The surface our binder covered belongs to a bacterial DUF4440 domain-containing protein. It takes in part of a helix, several strands and the neighbouring loops, with a mix of charged, polar and hydrophobic side chains.

Here is the target: MTRASCEPARTTDPDLVAIRDELASREPVFHRPEWGTTRADFDRMLAGCFWETGASGRRYSRAFVLDELERRYASPPLDDDWESCDFHCQRLADDLYLLTYSLRQGARETRRSTIWQRAGSEWKIVFHQGTIVQDA

And here is the starting binder, a 69-residue miniprotein: MNPEDLLREAKRLKKAGDRKGFLEVAEEFAKQMGIDIKLAEYADSISDEDYKKIVDEAINAMLNVVSDI

Computed backbone of the complex, before any changes:
């Protein structure tokens, strides 16, 4: 099976497992109301330099993302059936981590990459990118 | 309706089994994406199998827009 033979064998370093699990509990960030539901909450979660690439390849500014999250949470809730799995964490530099995982929302599957920065006792998102998984 | 409202309505109509209503929402979504397609006028002639495929594809397309951030 060519698909299985190309898959990476990624294991999170034991020293990073606690960080992996902490960050995984925050993901998917915009779908976890226990971490926040207001513009101010999201503003605290996003680094000042934050921007993202959506799964479509479209790029979104920090301001646009905050505006859209505010509109989303002012609307009646969607039944947001998501599942996340396959978390891997890599240290990029002091206080800077790459977290990757898979996200399923119904039939939609995406791979997610989030760059997390530890800022004192807080965590902030520096960058996020989604990629639609297509049958190959 | 904005794309998020359309997705919410589409999910409601799917759950209610309202085939024509669902297809009308899917048409409106396609129109907002610049695609002129006729679906609802064929509601009574579409097979159950084809309808299920249309529902899955439409919901997925709406999610790709709504959840892109």

Every structure and outcome you'll hear about was computed, and none was measured. Each mutant was built on the best binder so far, the working design, and compared with it. At the outset, the binder could not be reliably placed on the target.

## Mutant 1: N64E

Our first predicted verdict, for N64E in the binder's third helix, was worse binding. Neither the amide nor the acid gave a trustworthy pose, so contacts can't tell us why.

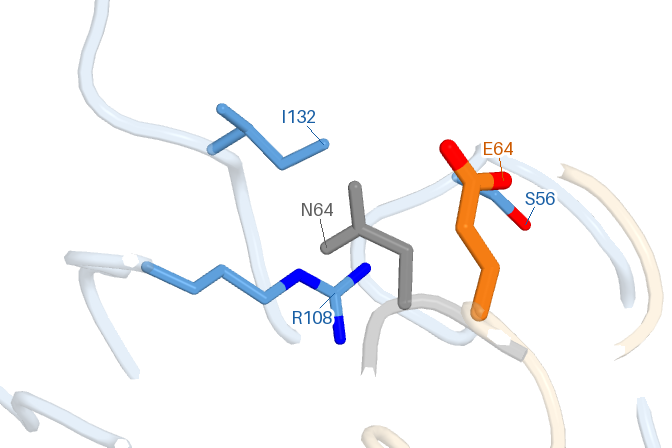
N64E near target S56, R108 and I132, with the old side chain gray, the new one orange and target residues blue. The close-ups each come from a single predicted structure, whose polar contacts are dashed; some don't hold up in repeat predictions, and the text doesn't count them.

## Mutant 2: D68W

Relative to the starting design, D68W was predicted to bind worse. A small acid in the binder's tail became a bulky aromatic, but the placement remained uncertain, leaving no contacts to interpret.

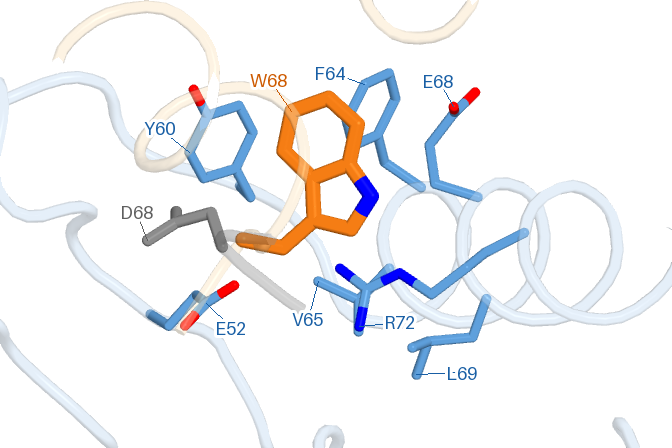
D68W among target Y60, F64, E68 and R72, with the old binder laid onto the new pose.

## Mutant 3: E4R

With E4R, in the first helix, the starting design was predicted to be outperformed. Now we had a credible pose, with the arginine lying against target R72 and L78. Two positive charges so close may surprise you, but arginines can stack their flat ends, which may have helped here. This became the working design.

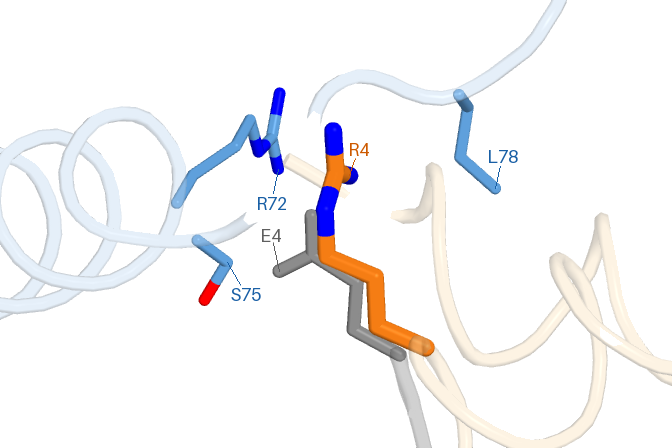
E4R beside target R72, S75 and L78.

## Mutant 4: R4N

For R4N, the prediction was weaker binding. The dependable pose vanished along with the arginine, perhaps because asparagine was too short to span target R72 and L78. We kept R4.

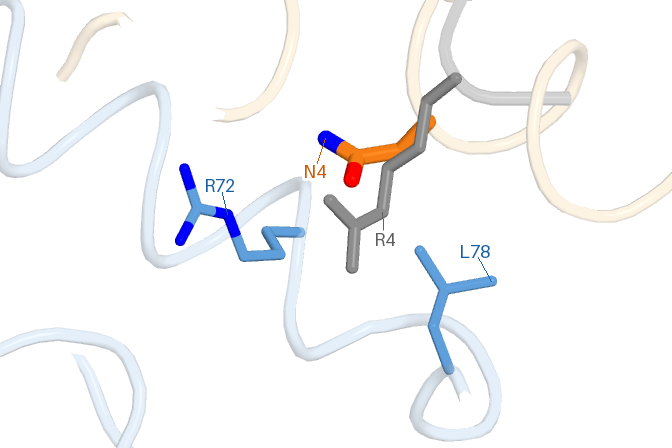
R4N with target R72 and L78.

## Mutant 5: K11S

Compared with the working design, K11S was expected to bind about the same. The lysine had hydrogen-bonded to the backbone of target D79, whereas serine found no lasting partner. Binder K15 picked up a salt bridge to that aspartate, possibly compensating. K11 stayed.

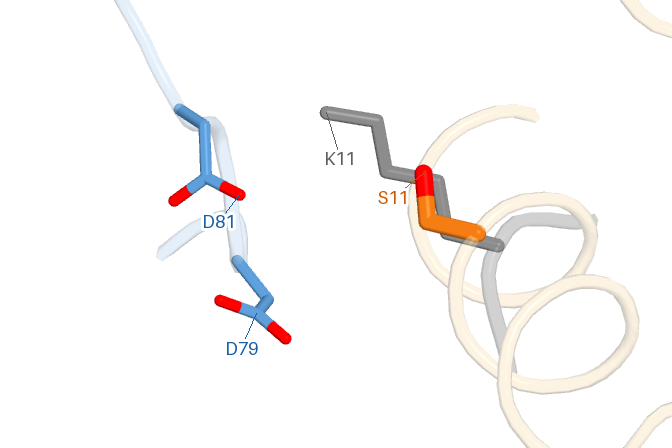
K11S near target D79 and D81.

## Mutant 6: S67E

Putting S67E into the tail was predicted to beat the working design. Serine had hydrogen-bonded to target Q105. Glutamate kept that bond, added another to target H31 and formed a salt bridge with target R72, while its backbone bonded to target R108. A longer, negative side chain seemed to suit a spot flanked by arginines.

Elsewhere, binder K11 paired with target D81, and binder D56 and N60 met target A107 and R108, respectively. We carried E67 forward.

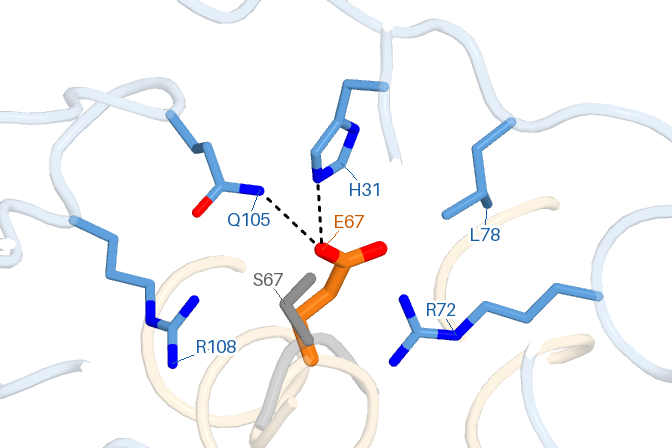
S67E among target H31, R72, Q105 and R108.

## Mutant 7: K11I

The computed verdict on K11I was roughly unchanged binding. Lysine's links to the target's D79 backbone and D81 side chain gave way to isoleucine resting against target D80. Binder K15 took over the backbone bond, while binder E67 came close to the like charge of D80. Gains and losses may have cancelled, and the lysine remained.

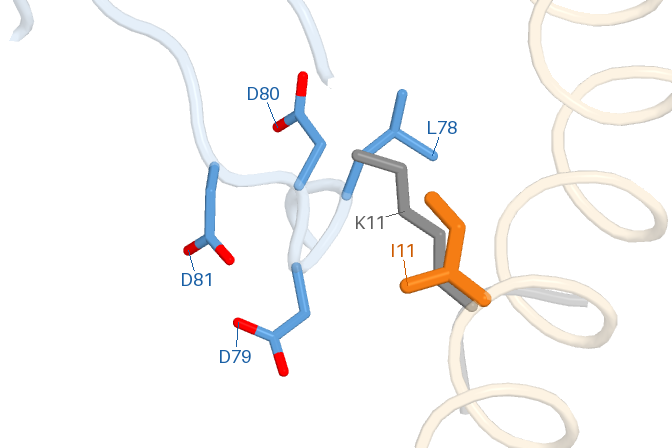
K11I alongside target L78, D79, D80 and D81.

## Mutant 8: D68Q

Next to the working design, D68Q was predicted to bind far worse. The binder's aspartate had nestled against target G54, S56 and Y60, hydrogen-bonding to the backbone of A55 and S56 and the hydroxyls of S56 and Y60. With glutamine, no convincing pose survived. That network apparently needed a short, charged acceptor, so D68 stayed.

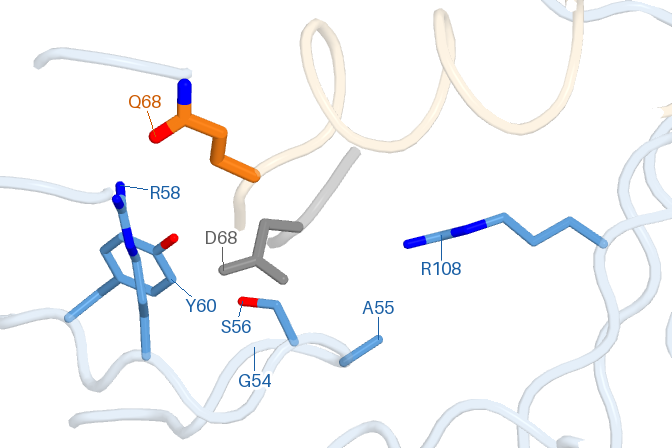
D68Q with target G54, A55, S56 and Y60.

## Mutant 9: L7E

Adopting L7E would have left us with a much weaker predicted binder. Leucine had leaned on target L78, and glutamate made no stable contact. Binder R4 lost L78 too, and binder R8 slipped from target P76 to S75. A charge in this hydrophobic contact likely unsettled the first helix's grip. We kept L7.

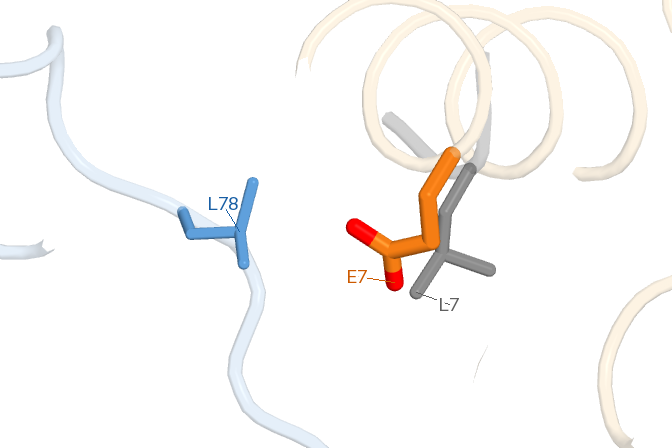
L7E opposite target L78.

## Mutant 10: R8F

For R8F, the prediction was a large loss of binding. Arginine had touched target P76 and L78 and hydrogen-bonded to the backbone of P76 and P77. Phenylalanine retained only L78, and binder K11 lost its salt bridge to target D81. Prolines expose carbonyl oxygens that a phenyl ring cannot donate to, which probably explains the drop. R8 remained.

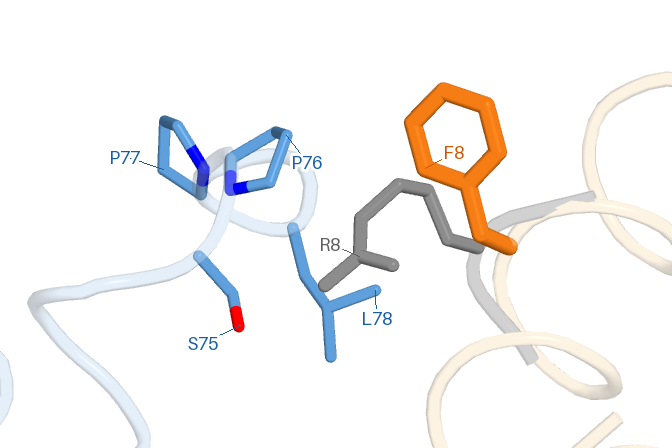
R8F against target P76, P77 and L78.

## Mutant 11: N64Q

Relative to the working design, N64Q was expected to bind worse. Asparagine had hydrogen-bonded to target R108, while the longer glutamine only grazed target S56, R108 and I132. Binder D68 also lost its backbone bond to target A55. The amide seemed to need the shorter reach, and we held on to N64.

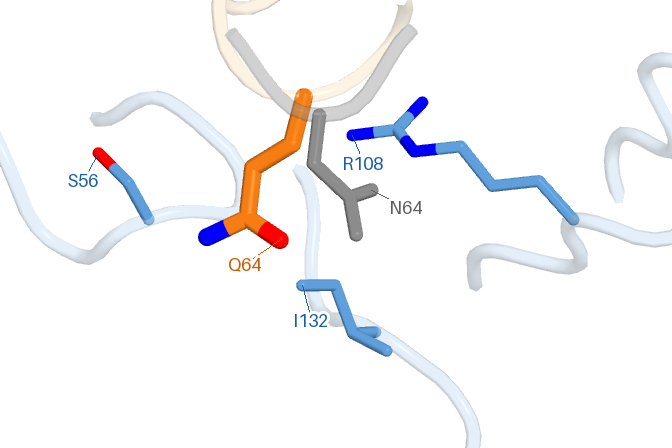
N64Q near target S56, R108 and I132.

## Mutant 12: N60V

With N60V, in the third helix, the working design was predicted to be surpassed. Asparagine had rested against target R108, and valine touched both R108 and A107. A small hydrophobe plausibly suited alanine's methyl group and arginine's hydrocarbon stem. V60 joined the working design.

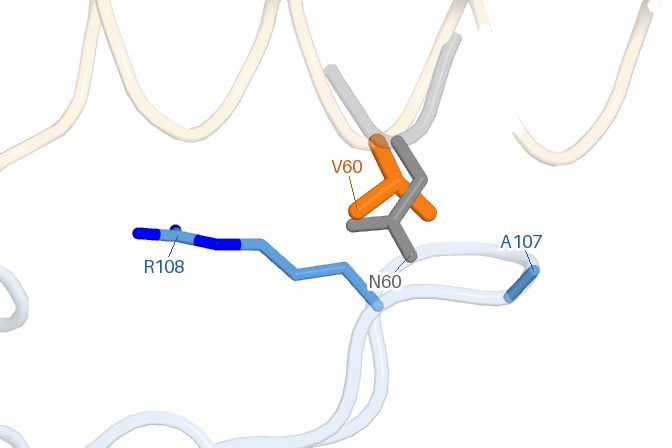
N60V beside target A107 and R108.

## Mutant 13: I69W

At the binder's last residue, the modelled verdict on I69W was weaker binding. Isoleucine had sat against target E52, Y60, V65 and E68. Tryptophan left E52 but added target F30, F64, L69 and R72. Binder E67 gained a salt bridge with R72, while binder V66 lost its backbone bond there. Despite its wider reach, the ring may have displaced the tail. I69 stayed.

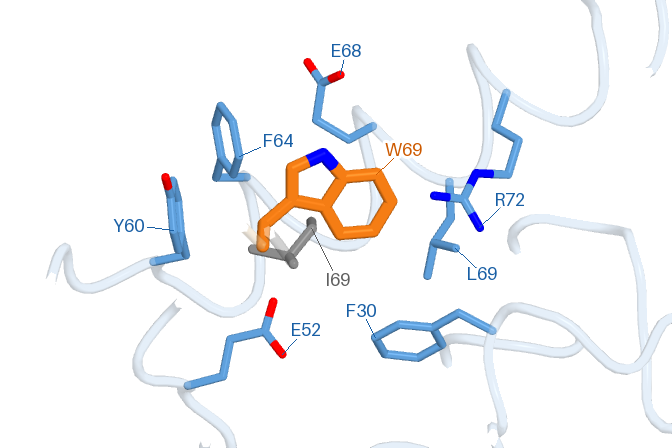
I69W among target F30, Y60, F64, L69 and R72.

## Mutant 14: K11I

Tried again, now with V60 present, K11I was predicted to bind better than the working design. Isoleucine gave up lysine's bonds to target D79 and D81 but lay against both L78 and D80. Binder K15 took up both abandoned partners. Binder E67 settled against target R72, though it lost target H31, and binder V66 lost its bond to R72.

The added L78 contact and fuller handover to K15 may explain why this attempt differed, though the contacts don't show how V60 would cause that. We kept I11.

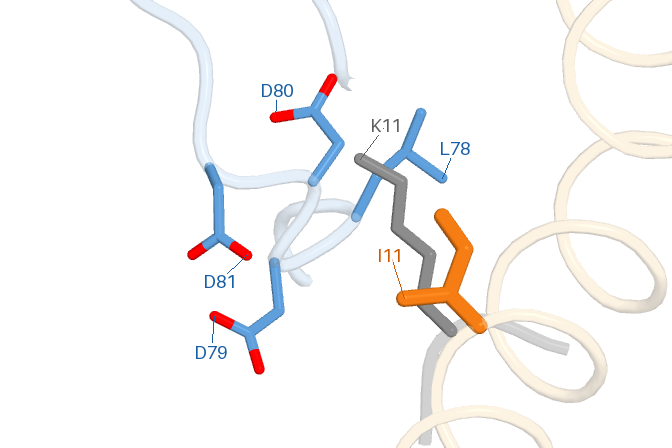
K11I with target L78, D79, D80 and D81.

## Mutant 15: R4K

Had we taken R4K, predicted binding would have fallen. Lysine kept target L78 and hydrogen-bonded to target S75 and the R72 backbone, but no longer lay along R72. Binder R8 also lost its bond to target P77. Positive charge alone seemed insufficient, consistent with arginine's flat end mattering. R4 stayed.

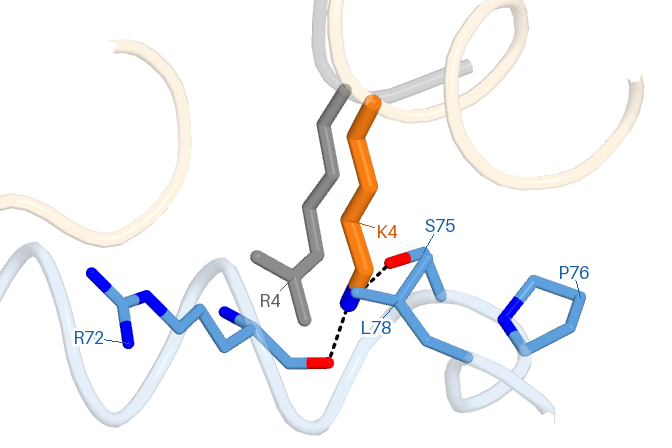
R4K near target R72, S75 and L78.

## Mutant 16: L63Y

For L63Y, in the third helix, the prediction was poorer binding. Tyrosine kept leucine's contacts with target Q105 and R108, reached target L78 and hydrogen-bonded to D80. But binder K15 lost its salt bridge to target D81, so the ring may have nudged that loop aside. We kept L63.

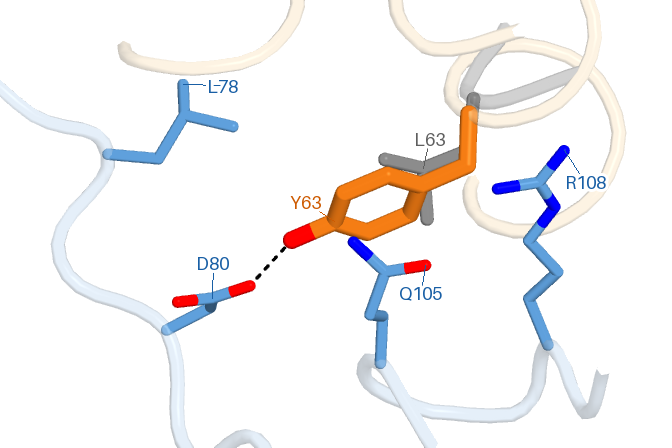
L63Y among target L78, D80, Q105 and R108.

## What this target wants

The best design carried E4R/K11I/N60V/S67E. It was predicted to bind far better than the start, with a confidently modelled interface.

Here is its sequence: MNPRDLLREAIRLKKAGDRKGFLEVAEEFAKQMGIDIKLAEYADSISDEDYKKIVDEAIVAMLNVVEDI

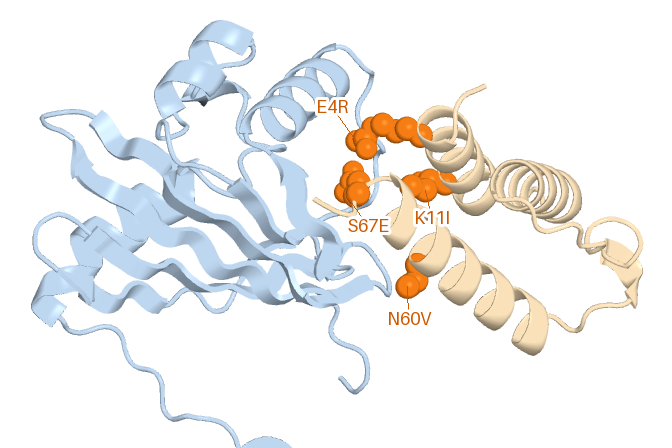
The whole final complex, with the target pale blue, the binder pale orange and the side chains that differ from the start as orange spheres.

So what did the predictions favor? On the binder's first helix, they favored hydrophobic L7 and, in the later background, I11 against target L78. Around these sat R4 along target R72, R8 donating to the target's P76 and P77 backbone, and K15 pairing with target D79 and D81.

On the third helix, they favored compact side chains around target R108: hydrophobic V60 and L63, and the short amide of N64. In the tail, they favored E67 reaching target R72 and Q105, D68 bonded to target A55, S56 and Y60, and aliphatic I69 against target Y60 and V65.

The changes to avoid, on these predictions, were above all an acid at binder position 7, a phenyl ring at 8 and glutamine at 68. Replacing R4, lengthening N64 and putting large aromatics at 63 or 69 also hurt, even where they added contacts.